Q: What surface does this minibinder cover on its target, ferredoxin:thioredoxin reductase?

The target sequence: MTTQELYELLKKTQEPKGYFFNKDRERVEDLLAALLLNKERYGYMSCPCRLASGDREKDRDIICPCLYREQDVAEYGSCYCNLYVSREWNASEGPHPYVPERRPADRLPF

The 76-residue starting binder: SNKEDEKLIKLILEAVQNGYDLLEIVVNYIVDVKKGKLSKRVIEKVREKVKDDKKKQKMFDKFLKMFEEKKKAANN

The predicted pose of the binder on its target:
């Protein structure tokens, strides 16, 4: 699967839910490539901005789209990796809010 | 502690060696999880371990730049 094929699939399935790709096409291309590499490396699309444990069950919350996307987009306009944003986030020239780590400390691999 | 320092040194060296997808991940971890704590001792140890590899030195310089930029963003 190519990054373009992944892009088209995710755009079709996620935009109706209110999640849009970041207008920065270079950022999106880098993140989609990292998701495909993570799928090859671990067998699942682990978040490209977080440390993966390598255990699918331990990482279920950070398989993209992650468990935290909904609250982060609602509160900050963007998920942690900035792959998915609100329509308003893309319409704004900034500055955009900092997205802190919402993942509980007890789920981290260290 | 020395144990935490050794874990960070290992993590940073793995990121410097791989270069692409791990730099941002390790920066995110240190800034957001370790509250931006990156001791001078850790920095000096990483410098020592990459002193003979110019490519790794450049990657570590990039790592430090990304770390400082994210720290600033996190502090508003």
């Amino acid at each position: 699967m190519t990054t373009q094929e992944l892009y088209e699939l995710l755009k079709k399935t996620q935009e109706p839910k209110g999640y849009f790709f970041n207008k920065d096409r270079e950022r999106v291309e880098d993140l989609l490539a990292a998701l495909l590499l993570n799928k090859e490396r671990y067998g699942y699309m682990s978040c490209p901005c977080r440390l993966a444990s390598g255990d699918r069950e331990k990482d279920r919350d950070i398989i993209c789209p992650c468990l935290y996307r909904e609250q982060d987009v609602a509160e900050y306009g963007s998920c942690y990796c900035n792959l998915y944003v609100s329509r308003e986030w893309n319409a704004s020239e900034g500055p955009h809010p900092y997205v802190p780590e919402r993942r509980p400390a007890d789920r981290l691999p260290f | 502690s020395n144990k935490e320092d050794e874990k960070l040194i290992k993590l940073i060296l793995e990121a410097v060696q791989n270069g692409y997808d791990l730099l941002e991940i390790v920066v995110n971890y240190i800034v957001d999880v370790k509250k931006g704590k990156l001791s001078k001792r850790v920095i000096e140890k990483v410098r020592e371990k990459v002193k003979d590899d110019k490519k790794k030195q450049k990657m570590f310089d990039k790592f430090l730049k990304m770390f400082e930029e994210k720290k600033k963003a996190a502090n508003n």

A: Mostly loops. The binder's second helix lies across the target's Pro48, Cys49, Arg50 and Leu51, also reaching Arg27, Tyr80, Tyr98, Leu108 and Phe110. Its first and fourth helices add contacts. Every structure and outcome here is computed, with no experiment behind it.

Q: The binder's Leu11 touches target Leu51 and Phe110, its Asp32 hydrogen-bonds to target Tyr80 and Tyr98, and its Val33 meets target Leu108. Do methionine in place of Leu11, proline in place of Asp32 and threonine in place of Val33 together weaken the interaction?

A: Yes, the predicted interaction weakens, and no reliable placement emerges. Proline cannot make aspartate's hydrogen bonds and may distort the helix, but the three effects cannot be separated.

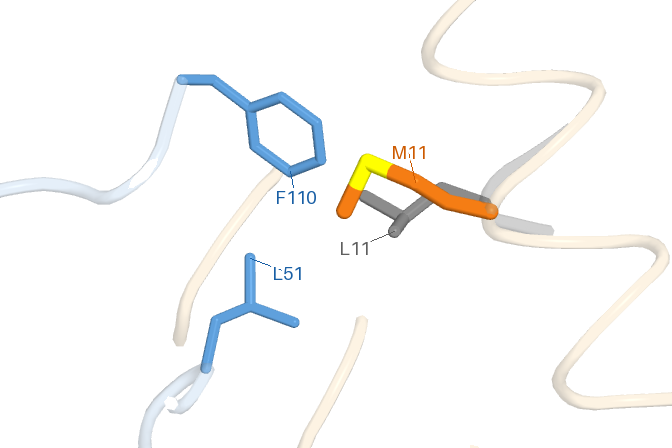
Methionine (orange) in place of Leu11 (gray), overlaid on the earlier pose, with target Leu51 and Phe110 (blue). Throughout, dashed lines are the polar contacts of just the one model drawn; the text goes by what most predictions agree on, which may be fewer bonds.

Q: Binder Asn28 hydrogen-bonds to the target's Cys49 backbone and rests against its Tyr80. Should I expect methionine in place of Asn28 to leave binding intact, or change it?

A: Expect a change for the worse. The binder's position becomes uncertain, plausibly because methionine cannot supply that hydrogen bond.

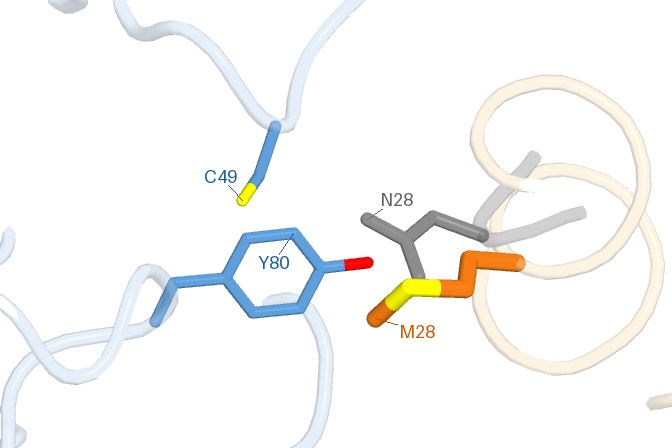
Methionine in place of Asn28, with target Cys49 and Tyr80.

Q: Tyr20, in a binder loop, has no lasting target contact. Lysine in its place: good idea or bad?

A: Good idea; predicted affinity rises sharply. Lysine forms a salt bridge with target Asp30, so its positive charge probably helps. This becomes the working design.

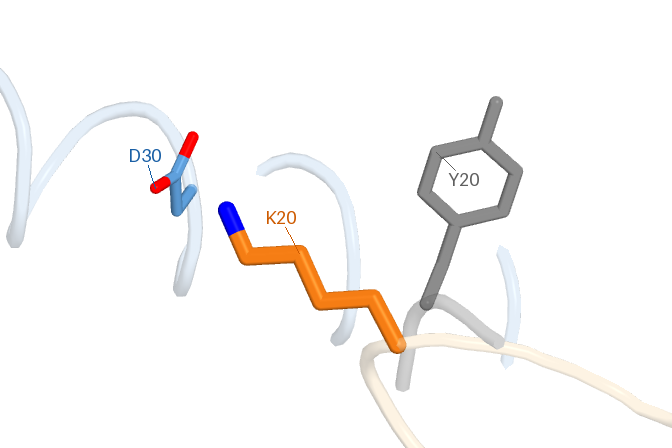
Lysine in place of Tyr20, with target Asp30.

Q: Ile25, in the binder's second helix, sits against target residues Pro48 through Leu51. Does tyrosine in its place weaken the interaction?

A: Yes, the modelled interaction is far weaker. Tyrosine touches the same residues and hydrogen-bonds to the Pro48 backbone, but binder Tyr29 loses target Leu51. The ring may be too bulky here.

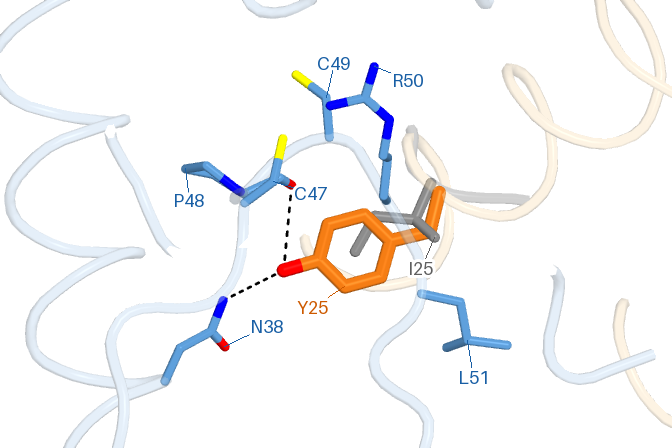
Tyrosine in place of Ile25, with target Asn38 and Cys47 through Leu51.

Q: Would aspartate in place of Asn28, the binder's link to target Cys49 and Tyr80, leave binding intact?

A: No, predicted binding is much worse, with no dependable pose. Aspartate is similar in size but charged, and lacks the amide that probably donates the hydrogen bond to the target backbone.

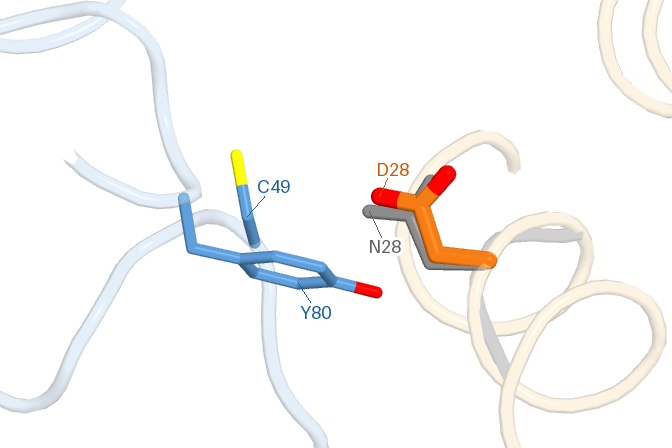
Aspartate in place of Asn28, overlaid on the earlier pose, with target Cys49 and Tyr80.

Q: The binder's loop residue Leu22 only grazes target Leu51. Is serine in its place a good idea?

A: It is; computed affinity rises, and the working design keeps it. Serine holds no stable contact, so the contacts don't explain the gain. A small polar residue may simply suit this loop.

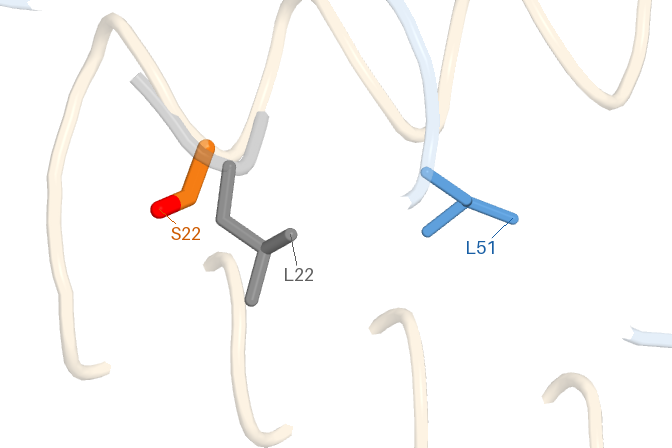
Serine in place of Leu22, with target Leu51.

Q: Ala73, in the binder's fourth helix, touches target Tyr98. Does lysine in its place weaken the interaction?

A: No, the predicted interaction is essentially unaffected. Lysine meets the same ring, its extra length apparently adding little. Alanine stays.

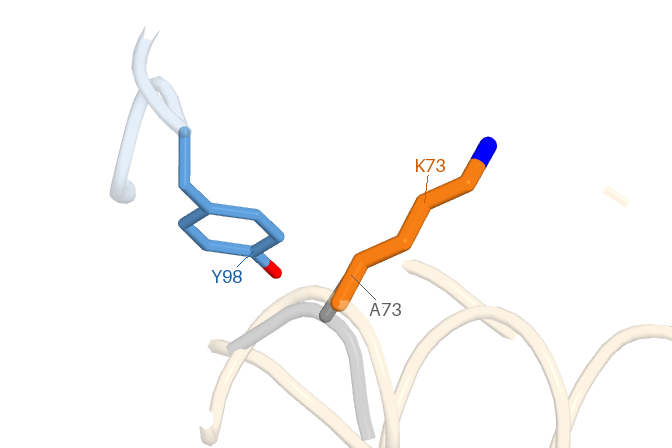
Lysine in place of Ala73, with target Tyr98.

Q: Binder Ile25 covers target Pro48 through Leu51, while the binder's loop residues Asp21 and Lys37 have no regular partner. Should proline in place of both Asp21 and Ile25, with arginine in place of Lys37, change binding?

A: Yes, for the better in the prediction. Binder Pro21 meets target Leu51, binder Pro25 keeps target Arg50 and Leu51, and the new arginine stays unengaged. The binder's Gly19 backbone now hydrogen-bonds to target Arg41, which binder Lys20 also touches. The prolines may steady the loop and adjoining helix, though no single substitution can be credited from this design. All three carry forward.

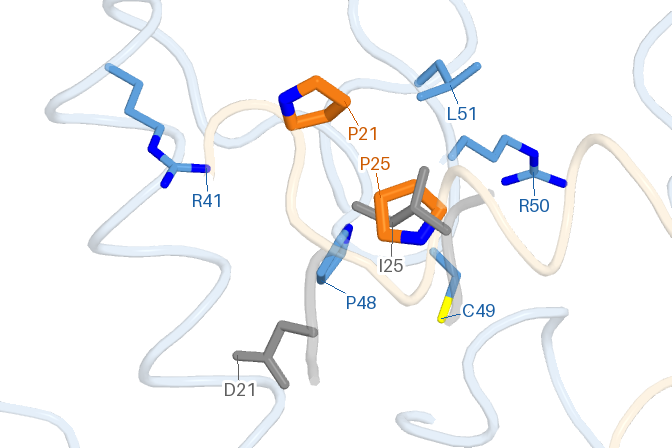
Prolines in place of Ile25 and Asp21, with target Arg41 and Pro48 through Leu51.

Q: Binder Lys20 now lies against target Arg41 and Tyr42, binder Asp32 bonds to target Tyr80 and Tyr98, and binder Ala73 touches the latter. Glutamine in place of Lys20, phenylalanine in place of Asp32 and isoleucine in place of Ala73: good or bad?

A: Bad; modelled binding drops steeply, and the binder sits differently. Glutamine has no settled partner, phenylalanine lands on target Cys49 through Leu51, and isoleucine on target Leu51 and Phe110. Losing aspartate's hydrogen bonds may contribute, but the substitutions come together.

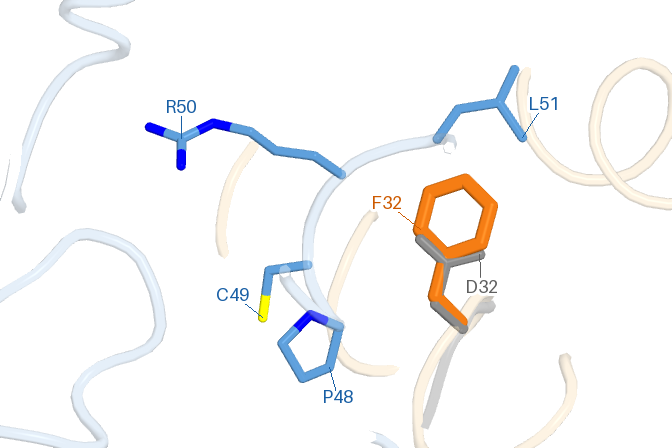
Phenylalanine in place of Asp32, the old binder overlaid on the new pose, with target Pro48 through Leu51.

Q: Glu24, in the binder's second helix, forms a salt bridge with target Arg27. Does leucine in its place weaken the interaction?

A: No, the computed interaction is about the same. Leucine leans on target Cys49, perhaps offsetting the lost bridge. The working design keeps glutamate.

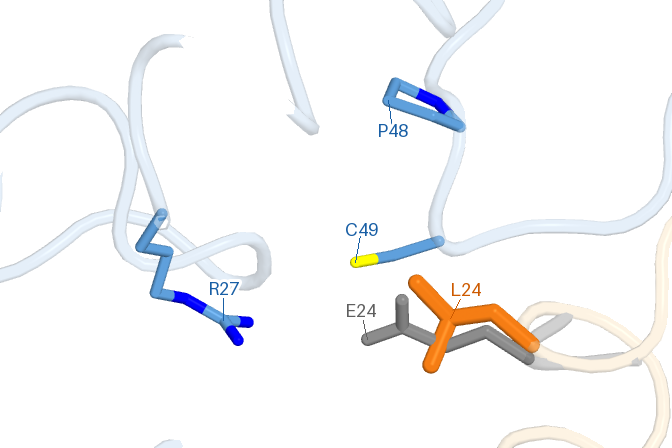
Leucine in place of Glu24, with target Arg27, Pro48 and Cys49.

Q: The binder's Lys20 touches target Arg41 and Tyr42, its Pro21 target Leu51, and its Ala74 target Tyr98. Should tyrosine in place of Lys20, serine in place of Pro21 and isoleucine in place of Ala74 leave binding intact?

A: Expect it to worsen. Tyrosine finds no consistent partner, serine just brushes target Leu37, and isoleucine keeps target Tyr98. Binder Lys7 gains target Phe110, but binder Gly19 loses its hydrogen bond and binder Asp32 its packing against Tyr98. A looser loop is one possible cause.

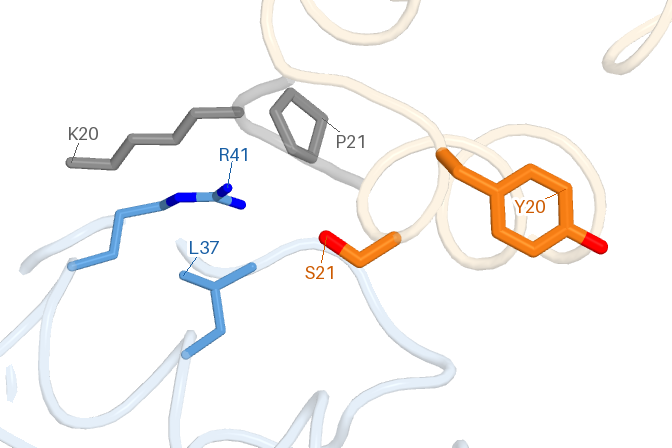
Serine in place of Pro21 and tyrosine in place of Lys20, the old binder overlaid on the new pose, with target Leu37 and Arg41.

Q: Arginine in place of Lys20, beside target Arg41 and Tyr42: good idea or bad?

A: Neither, really; predicted binding holds steady. Arginine makes no persistent contact, binder Gly19 loses its bond, and binder Pro21 shifts from target Leu51 to Leu37. Those loop contacts therefore seem dispensable here. Lysine stays.

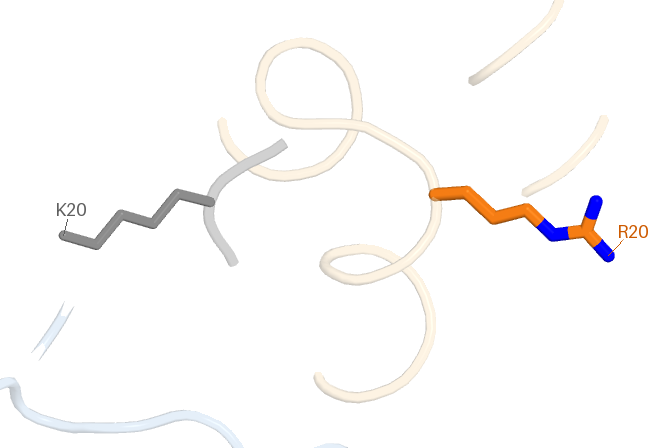
Arginine in place of Lys20, the old binder overlaid on the new pose.

Q: Binder Pro25 rests on target Arg50 and Leu51. Does methionine in its place weaken the interaction?

A: Yes, greatly, by prediction. Methionine contacts target Pro48 through Arg50 but misses Leu51, and binder Asp32 stops packing against target Tyr98. A long, flexible chain probably fits poorly.

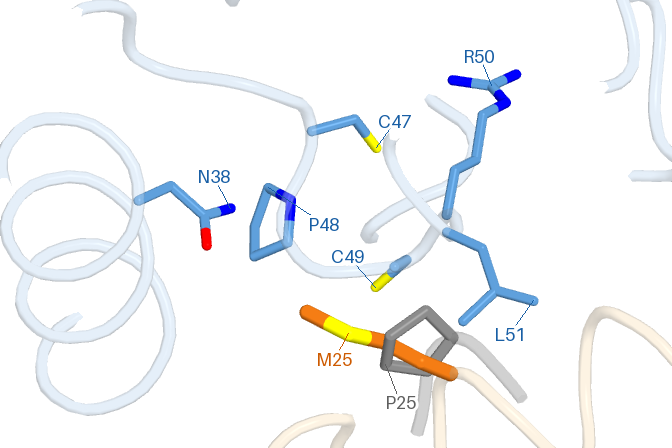
Methionine in place of Pro25, with target Asn38 and Cys47 through Leu51.

Q: Would restoring isoleucine in place of Pro25, over target Arg50 and Leu51, change binding?

A: Yes, modelled binding worsens. Isoleucine spans target Pro48 through Leu51 again, but the binder's Gly19 and Lys20 lose target Arg41, and its Pro21 loses target Leu51. This isolates a benefit of Pro25, perhaps in positioning the preceding loop.

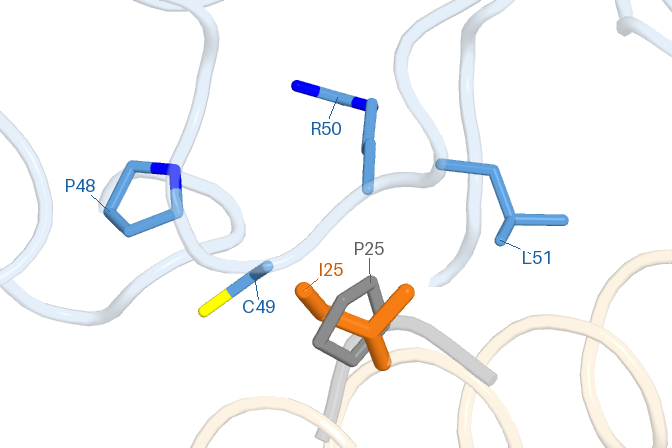
Isoleucine in place of Pro25, with target Pro48 through Leu51.

Q: And leucine in place of Pro25, against those same two target residues: good or bad?

A: Bad; expected affinity falls a long way. Leucine touches target Cys49 through Leu51, and binder Lys7 and Lys34 reach target Phe110, yet the same three loop contacts vanish. Leucine fares worse than equally sized isoleucine, suggesting that shape matters too.

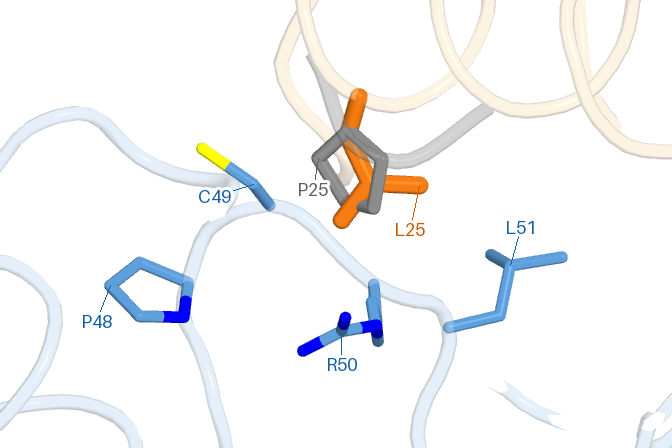
Leucine in place of Pro25, with target Pro48 through Leu51.

Q: Does isoleucine in place of Asn28, which bonds to target Cys49 and touches target Tyr80, weaken the interaction?

A: Yes, it is predicted to. Isoleucine touches both but cannot make the hydrogen bond, a likely cost. Those three loop contacts disappear too, although binder Pro21 reaches target Leu37 and binder Tyr29 bonds to the target's Phe110 backbone.

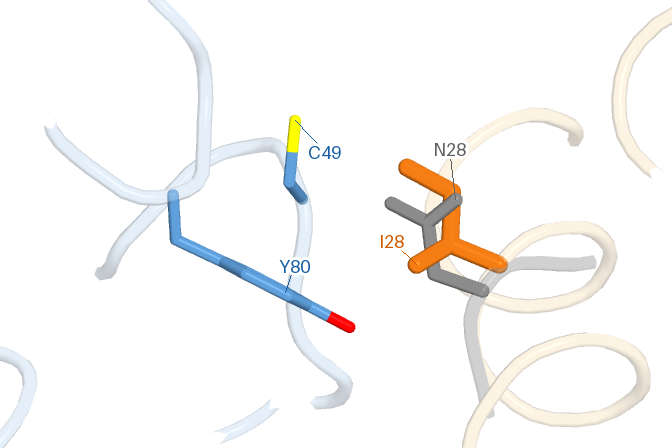
Isoleucine in place of Asn28, with target Cys49 and Tyr80.

Q: Leu11, in the binder's first helix, contacts target Leu51 and Phe110. Should methionine in its place, alone, leave binding intact?

A: Yes, computed binding stays about level. Methionine keeps only Leu51, apparently an adequate hydrophobic stand-in. Leucine remains.

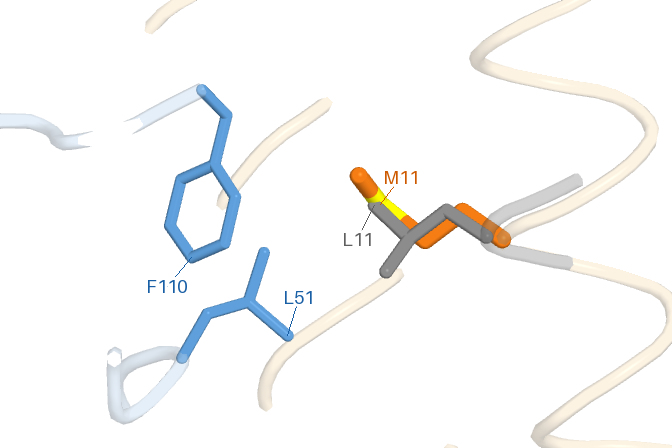
Methionine in place of Leu11, with target Leu51 and Phe110.

Q: Which design comes out best overall?

A: The working design carrying Lys20, Pro21, Ser22, Pro25 and Arg37. It is predicted to bind far better than the start, with a confidently modelled interface.

Its sequence: SNKEDEKLIKLILEAVQNGKPSLEPVVNYIVDVKKGRLSKRVIEKVREKVKDDKKKQKMFDKFLKMFEEKKKAANN

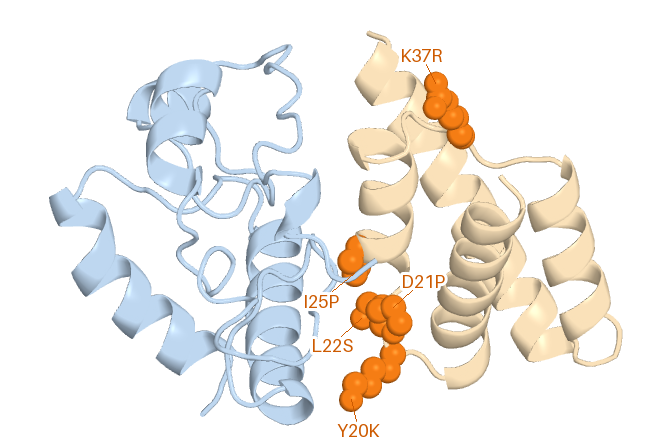
The final complex, target pale blue and binder pale orange, with side chains that differ from the start as orange spheres.

Q: What does this target want from a binder?

A: The predictions favor a second helix with compact proline at binder position 25, against target Arg50 and Leu51, and asparagine at 28, bonding to the target's Cys49 backbone. They appear to favor aspartate at 32 for target Tyr80 and Tyr98, though it is never changed alone. In the binder's loop they prefer lysine or arginine at 20, serine at 22 and possibly proline at 21.

Around these, the binder's Leu11, Tyr29 and Val33 cover the target's hydrophobic Leu51, Leu108 and Phe110, while its Lys70, Ala73 and Ala74 meet target Tyr98. Binder positions 11, 24 and 73 each tolerate the single substitution tried. The predictions disfavor tyrosine, methionine, leucine and, less severely, isoleucine at 25, and hydrophobic or acidic replacements at 28.